A binder at this site on an RloB family protein from an unclassified Bradyrhizobium faces a problem of mixed chemistry. Nonpolar side chains on the target's helices and strands lie among glutamates and arginines, so covering the greasy patches also means approaching charged groups that are costly to take out of water.

Target sequence: MELRPSTFMRVRRLRSRAQLSFATSIAFSNSEDGIENLLDDTRRRRAVRDPKRRFLVVCEGKNSEPAYLRALARWADIIIDVIAAAGTPEVIAKKAIEEATSRGVIGRRRAKLLWYERTDEVWAVFDRDEHKYYEEALRLCEQNGIGIGRSNPCFEVWIVLHFEDFHRPDDRDKVFDHLCNLCPGYEEGKGKKVDFDELLKNLNAAEERAEAQLAARSNEGSEHNPPSTTFFMLTRSVRRKTK

Starting nanobody (VHH): QVQLQESGGGLVAAGGSLRLSCAASGNTSLIRTMGWYRQAPGKERELVASISKYGVTKYADSVKGRFTISRDNAKNTVYLAMASLKPEDTAVYYCAALNIFNYGWGFEDEDYIDYWGQGTQVTVSS

Here is the predicted structure of the unmutated complex.
Amino acid sequence: MELRPSTFMRVRRLRSRAQLSFATSIAFSNSEDGIENLLDDTRRRRAVRDPKRRFLVVCEGKNSEPAYLRALARWADIIIDVIAAAGTPEVIAKKAIEEATSRGVIGRRRAKLLWYERTDEVWAVFDRDEHKYYEEALRLCEQNGIGIGRSNPCFEVWIVLHFEDFHRPDDRDKVFDHLCNLCPGYEEGKGKKVDFDELLKNLNAAEERAEAQLAARSNEGSEHNPPSTTFFMLTRSVRRKTK
Amino acid sequence: QVQLQESGGGLVAAGGSLRLSCAASGNTSLIRTMGWYRQAPGKERELVASISKYGVTKYADSVKGRFTISRDNAKNTVYLAMASLKPEDTAVYYCAALNIFNYGWGFEDEDYIDYWGQGTQVTVSS
């Protein structure tokens, strides 16, 4: 919709609303090819009840992250826009900042808003890479209020946690092989064919396991050591209701 | 559980300097962002400064350029160096922290603070 904040002094988000940041407000849904039509329907339905919360996630788009995020959006009945960026964690972080700025999610005056008052959150999702680029990505995200969904060595650590606790410092290939044993068929299409809607039935357990995993790494010396993931902070934020 | 202990408060003349310290104890491996709030008589508590585990700092406009926050991760201690103090800086200064499960942006909202110190008085005489 167009009327979102050009009505700039629009406290429209107070009355309605919180609707549909245009220029600005584009929904990502299961109906990828019909997004404009879905958006029109969504806007009319949102006027009948509270608007859906909107998240923007920038990630490397070739693997299972986008498919997982689509399932998460369905599961939580929210909008998750996914933008693919190729490259290092720093590139992903910079793209997230660029998108947050263009959508009016961050900026000088936006820093005054309480985080829970914003209708949109922006997240960067990436795997561990060379230390230099990884640390810079973390600093850029923190400086600009971008959520961080990082995994070491890789996103598949988060998927494994839907099945079991996991604390071995396996490299990326070993984590992948282990996941293929837990989830037959994962190897095919690098997880693109996995039924993530079914997997999300285990989300509560996965979040608890991820928290314990991260605490263990931090107690051992660094929350960044493998295996670790902060993706559960995104899923918890997705589930969190505004005050 | 985490405990925060402030020190370094006191009485100082206008234009003077003080250095506050806050030492964390307990499950300190779970601490991510640390910083300071202050409450002047008759006013609401307000953010002063914060510093993340990665060294990202933020300051209230009223103290920018005069106060410097720093952190010693090995000692789990945060410091607030206060220079060019004004009578308006008179307040109880509270150390505050977020755990690693709380995203760093929450430090700006008092309601999201996971741990609070007991406070230390800073009085700036005119």

None of these binders has been made or assayed; the structures and the effects on binding are all computed. Residues are numbered sequentially along each chain, not by an antibody scheme. In the starting model, CDR1 meets the target helix around Ala215, CDR2 sits against the helix around Glu142, and CDR3 reaches from the target's Leu214 and Phe232 to its strand at Ile148. Each mutant is built from and compared with the incumbent, the best design so far.

V56Y changes a CDR2 valine that rests against the target's Arg139, Glu142 and Gln143. The mutation is predicted to impair binding severely. The mutant cannot be placed on the target with confidence, so there are no new contacts to interpret, though a tyrosine ring may simply be too large for the space beside this helix.

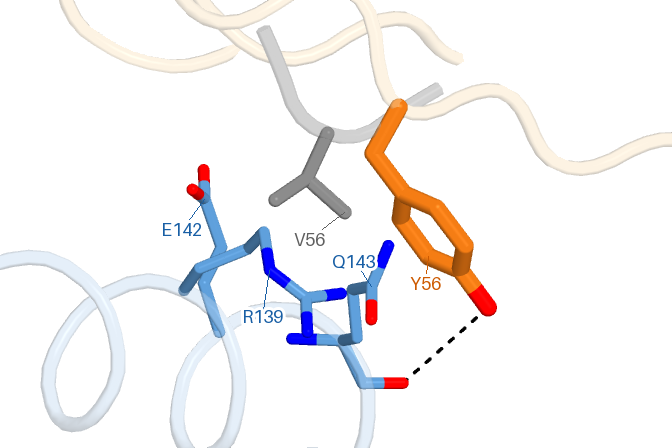
V56Y beside target Arg139, Glu142 and Gln143, with the old side chain in gray, the new one in orange and target residues in blue. In every panel, a dashed line is a polar contact in that particular model; the description keeps to bonds found in a majority of the models.

Y54R replaces a CDR2 tyrosine that lies against the target's Leu138, Arg139, Glu142 and His224 and hydrogen-bonds to that histidine. The change is computed to be favorable, and this mutant becomes the incumbent. Arg54 keeps contact with Leu138 and Arg139 and forms salt bridges with target Glu135 and Glu142, while the binder shifts and its Val56 leaves Arg139. Arginine probably suits this helix because its long stem preserves some packing while its charged tip reaches the acids.

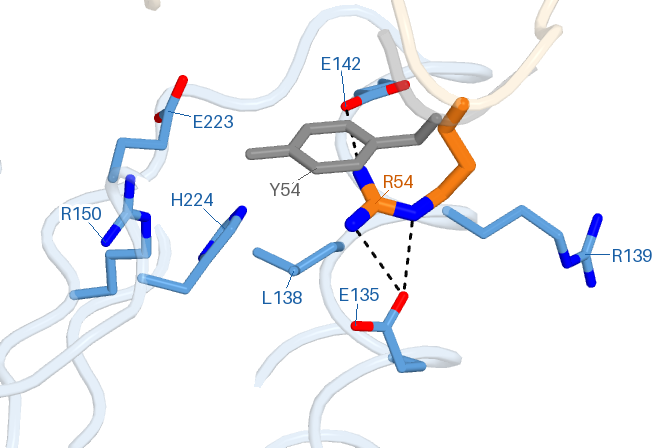
Y54R with target Glu135, Leu138, Arg139, Glu142 and His224.

I100V removes a single carbon from a CDR3 isoleucine that touches target Leu214. It is predicted to be very harmful, and no reliable bound arrangement emerges. The full reach of isoleucine may be needed for this nonpolar contact, although that contact alone hardly explains so large an effect.

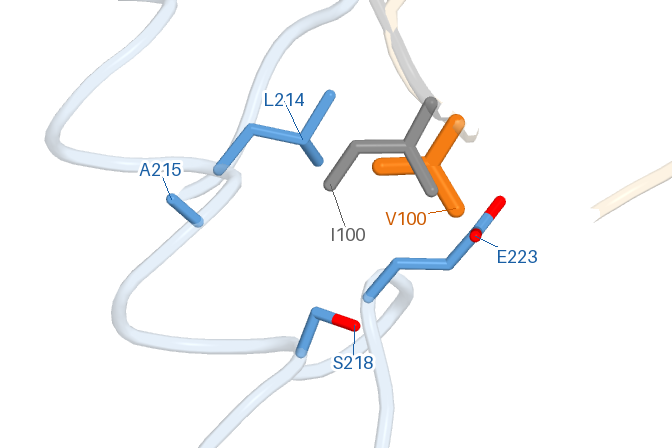
I100V near target Leu214, Ala215, Ser218 and Glu223.

Y103E+G106R alters CDR3, where the incumbent's Tyr103 leans on target Ile148 and Met233 and its Gly106 has no lasting contact. Together the mutations are predicted to improve binding greatly, and both are carried forward. In a shifted pose, Glu103 lies along target Trp123, Gly147 and Ile148 and hydrogen-bonds to the Ile148 backbone. Arg106 forms a salt bridge with target Glu121 and a hydrogen bond with Ser237. These polar links plausibly fasten the loop to the target, but this mutant cannot divide the credit between the mutations.

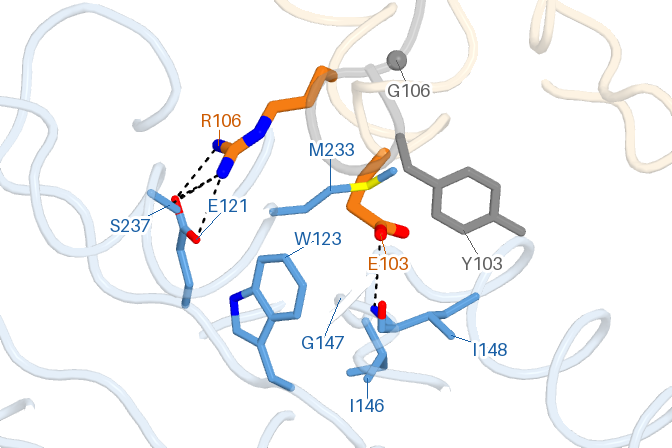
Y103E+G106R with target Glu121, Trp123, Gly147, Ile148, Met233 and Ser237.

D111E lengthens a CDR3 aspartate that now forms a salt bridge with target Arg4. This is computed to be unfavorable. Glu111 gives up Arg4 and rests against target Lys243 instead. Since the charge is unchanged, the likely difficulty is where the longer side chain puts its carboxylate.

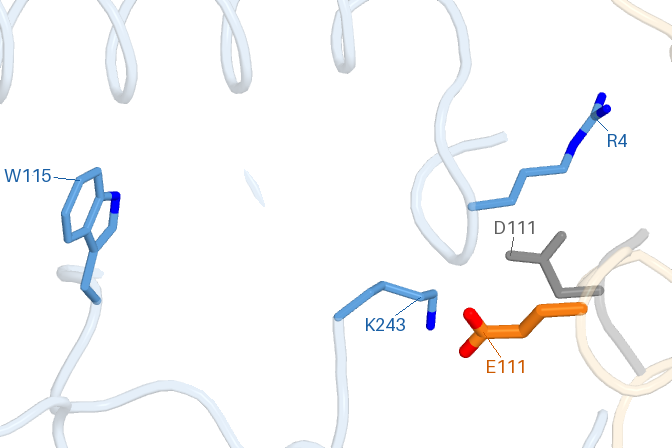
D111E among target Arg4, Trp115 and Lys243.

S29Q+R54Q puts glutamine into both CDR1 and CDR2. Binder Ser29 touches target Ser218, makes a backbone hydrogen bond with it and also hydrogen-bonds to Asn219; binder Arg54 pairs with Glu135 and Glu142 while lying across Leu138 and Arg139. The combination is predicted to be strongly harmful. The model gives no trustworthy placement for it. Loss of the arginine's charge is a reasonable suspect, but the extra bulk at position 29 could also contribute.

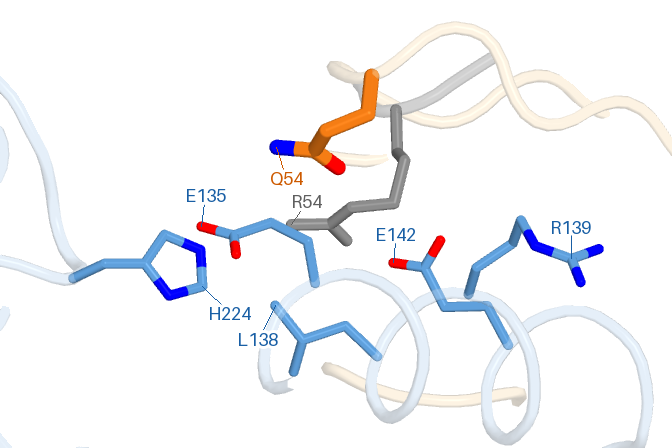
The R54Q mutation of S29Q+R54Q, with target Glu135, Leu138, Arg139, Glu142 and His224.

R54Q+D111E changes the arginine paired with target Glu135 and Glu142 along with the aspartate paired with target Arg4. The mutant is computed to be highly unfavorable. The binder moves, Gln54 only grazes target Glu135, Leu138, Glu142 and His224, and Glu111 finds no stable partner. D111E alone carries a smaller penalty, which suggests that a neutral amide at position 54 is a poor substitute for a positive charge.

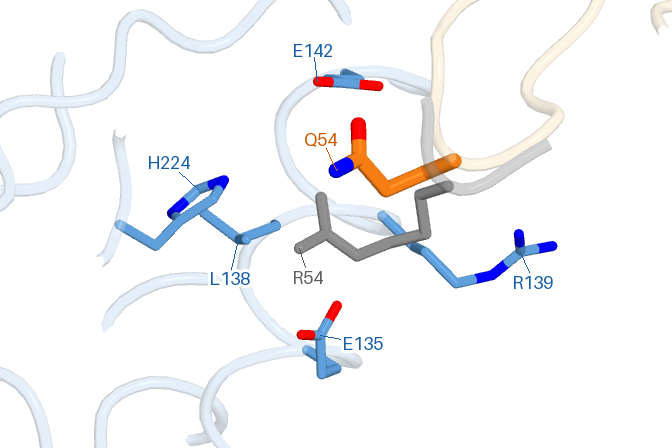
The R54Q mutation of R54Q+D111E, with target Glu135, Leu138, Arg139, Glu142 and His224.

F101L+W105Y makes two CDR3 aromatics smaller. Phe101 nestles among target Glu211, Leu214, Ala215 and Phe232, and Trp105 covers target Glu121 and Gly145. The pair is predicted to impair binding sharply. As the pose changes, Leu101 retains only Glu211 and Phe232, and Tyr105 moves to target Ser237 and Arg240. Binder Glu103 also loses its contact with Gly147 and its hydrogen bond to the Ile148 backbone. Binder Arg32 is no longer close to the like-charged target Arg150, but any relief appears insufficient. One or both of the original side chains probably help seat the whole loop.

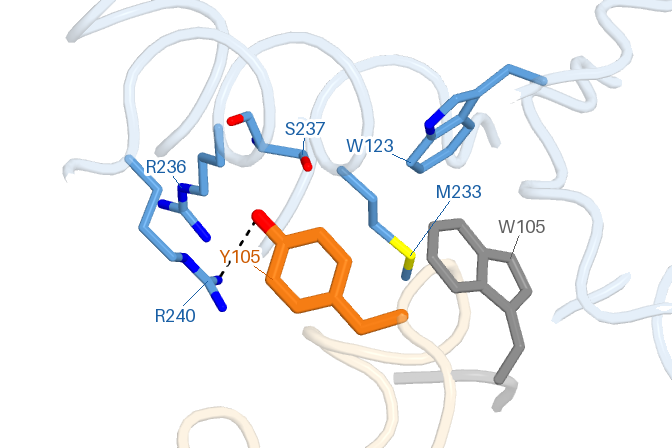
W105Y, with the old binder laid onto the new pose, near target Trp123, Met233, Arg236, Ser237 and Arg240.

V56A trims the CDR2 valine, which in the incumbent contacts target Glu142 and Gln143. The mutation is predicted to be harmful. Ala56 reaches only Glu142. Taken with the tyrosine tried on the starting design, this suggests a position that prefers a medium-sized side chain, large enough to meet the helix without crowding it.

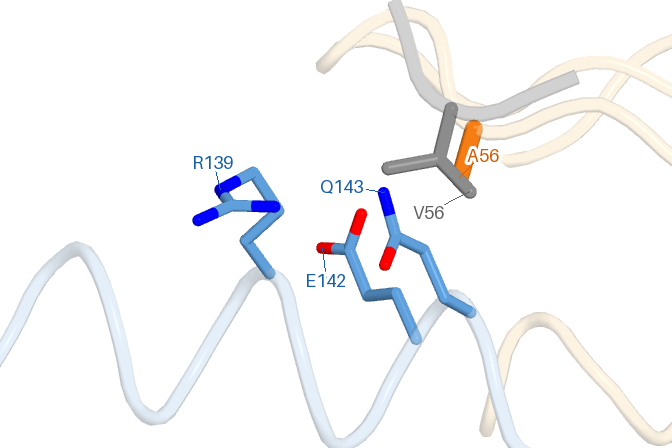
V56A beside target Arg139, Glu142 and Gln143.

R106E reverses the charge of the CDR3 arginine that engages target Glu121 and Ser237. The reversal is computed to be unfavorable. Glu106 finds a salt bridge of its own, with target Arg240, but the former links are gone and binder Glu103 no longer packs against Ile148. Salt bridges here do not seem interchangeable, perhaps because the partner determines how the rest of the loop lies.

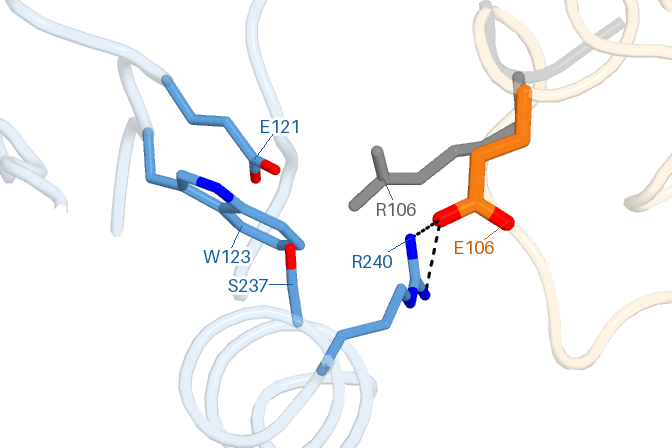
R106E with target Glu121, Trp123, Ser237 and Arg240.

D111S removes the CDR3 charge that pairs with target Arg4. It is predicted to be harmless but brings no gain, so the incumbent keeps its aspartate. Ser111 hydrogen-bonds to target Arg240, which may compensate. The bridge from this position to Arg4 thus looks dispensable, and the penalty for glutamate more likely reflects its length than that loss alone.

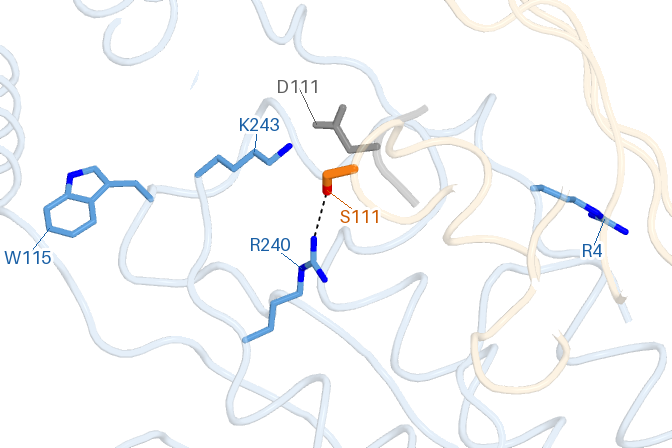
D111S among target Arg4, Trp115, Arg240 and Lys243.

S29T adds a methyl group to the CDR1 serine that hydrogen-bonds with target Ser218 and Asn219. The effect is computed to be about neutral, and serine stays. Thr29 preserves those hydrogen bonds, while its packing moves from Ser218 to Asn219. Either small hydroxyl-bearing residue appears to serve.

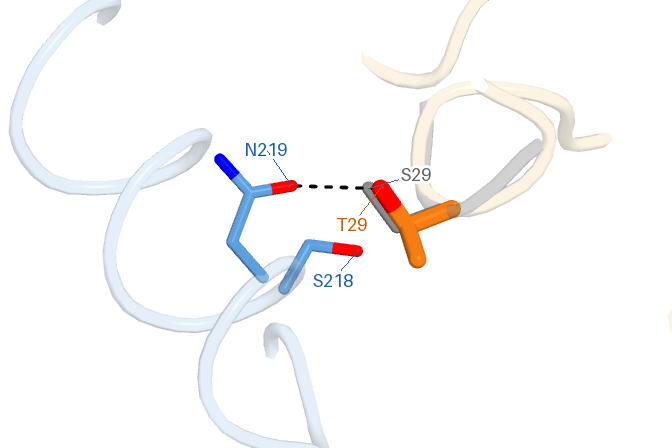
S29T next to target Ser218 and Asn219.

Y112W enlarges a CDR3 tyrosine that lies against target Arg240 and hydrogen-bonds to it. Predicted binding is essentially unchanged, and the incumbent stands. Trp112 keeps the packing without the hydrogen bond, so an aromatic face against the arginine may be enough, or the larger ring may offset the lost bond.

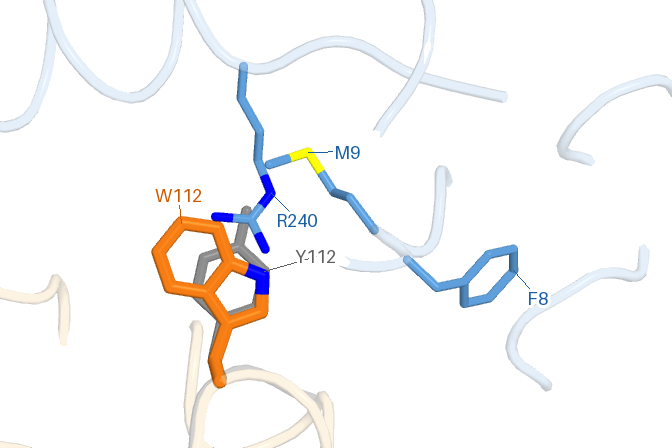
Y112W with target Phe8, Met9 and Arg240.

L30S places a small polar residue where a CDR1 leucine touches target Ala215. This is predicted to impair binding. Ser30 makes no persistent contact with the target, and the likely cost is the loss of nonpolar cover over the alanine, which binder Phe101 also borders.

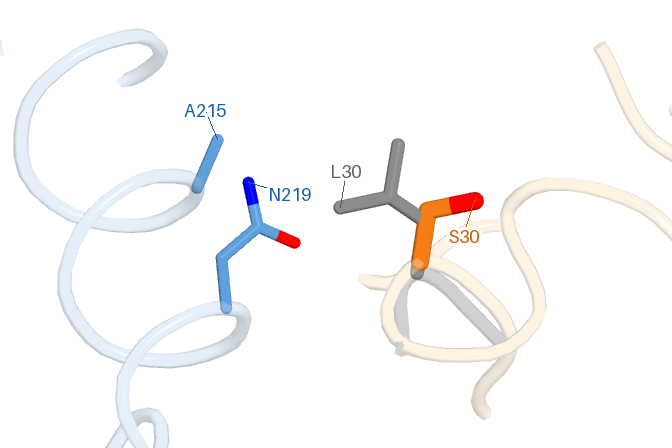
L30S near target Ala215 and Asn219.

R106V exchanges the arginine bound to target Glu121 and Ser237 for a short, branched hydrocarbon. The exchange is predicted to be harmful. The binder settles differently, and Val106 has no steady partner. Like the glutamate substitution, this points to a contribution from Arg106 itself, probably through both reach and positive charge. It leaves open how much Y103E contributes.

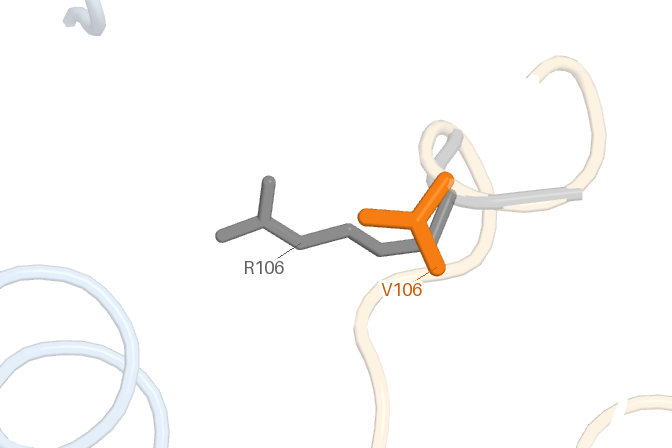
R106V, with the old binder laid onto the new pose and no target residue close enough to be drawn.

N102R extends a CDR3 asparagine that only brushes target Met233. The mutation is computed to be neither favorable nor unfavorable and is not kept. Arg102 hydrogen-bonds to the backbone of target Thr242 and lies against Lys243, and binder Tyr112 gains contact with Thr242. Repulsion between the new arginine and the lysine may cancel what these additions offer.

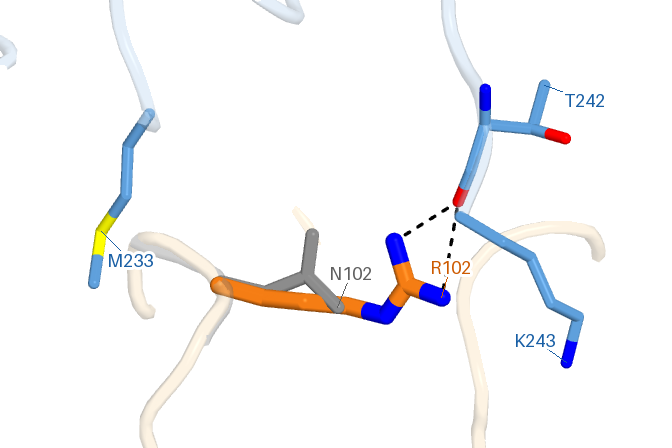
N102R with target Met233, Thr242 and Lys243.

R54G+I100E removes the CDR2 side chain that engages target Glu135, Leu138, Arg139 and Glu142, and puts an acid where binder Ile100 touches target Leu214 and Glu223. The result is computed to be strongly unfavorable, with no dependable model of the complex. Glycine cannot supply the salt bridges, and Glu100 would bring a negative charge up to a leucine and another glutamate. Either mutation could be responsible, or both.

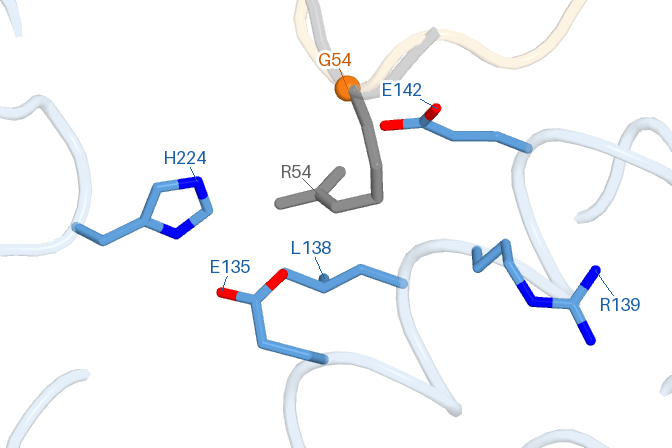
R54G, with the mutant laid onto the incumbent's pose, near target Glu135, Leu138, Arg139, Glu142 and His224.

The best design overall carries Y54R+Y103E+G106R. It is predicted to bind far better than the starting nanobody, and its interface is modelled with confidence.

Final sequence: QVQLQESGGGLVAAGGSLRLSCAASGNTSLIRTMGWYRQAPGKERELVASISKRGVTKYADSVKGRFTISRDNAKNTVYLAMASLKPEDTAVYYCAALNIFNEGWRFEDEDYIDYWGQGTQVTVSS

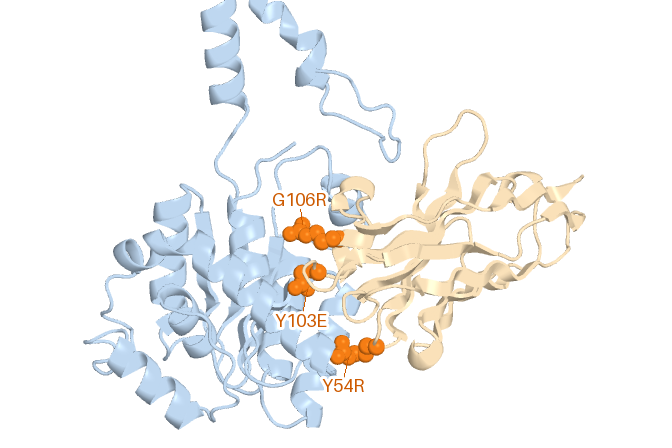
The whole final complex, with the target in pale blue, the binder in pale orange and the side chains changed by Y54R+Y103E+G106R as orange spheres.

For this target, the predictions favor long, positive side chains directed at its acids, combined with closely fitted nonpolar contacts. Binder Arg54 serves target Glu135 and Glu142, and binder Arg106 serves Glu121 and Ser237. Binder Ile100 and Leu30 cover target Leu214 and Ala215, and the medium-sized Val56 fits against Glu142 and Gln143. The favored CDR3 also has Phe101 and Trp105, with Glu103 bonded to the target's Ile148 backbone, though the evidence for these comes only from paired mutations. There is more freedom elsewhere on the binder: serine or threonine at 29, asparagine or arginine at 102, aspartate or serine at 111, and tyrosine or tryptophan at 112.

The predictions argue against giving up the positive charge at binder position 54 or 106, shortening the nonpolar side chains at 30, 56 or 100, shrinking 101 and 105 together, or placing a large ring at 56 or glutamate at 111. Even conservative substitutions deserve caution, since one carbon fewer at 100 or one more at 111 is enough to weaken predicted binding.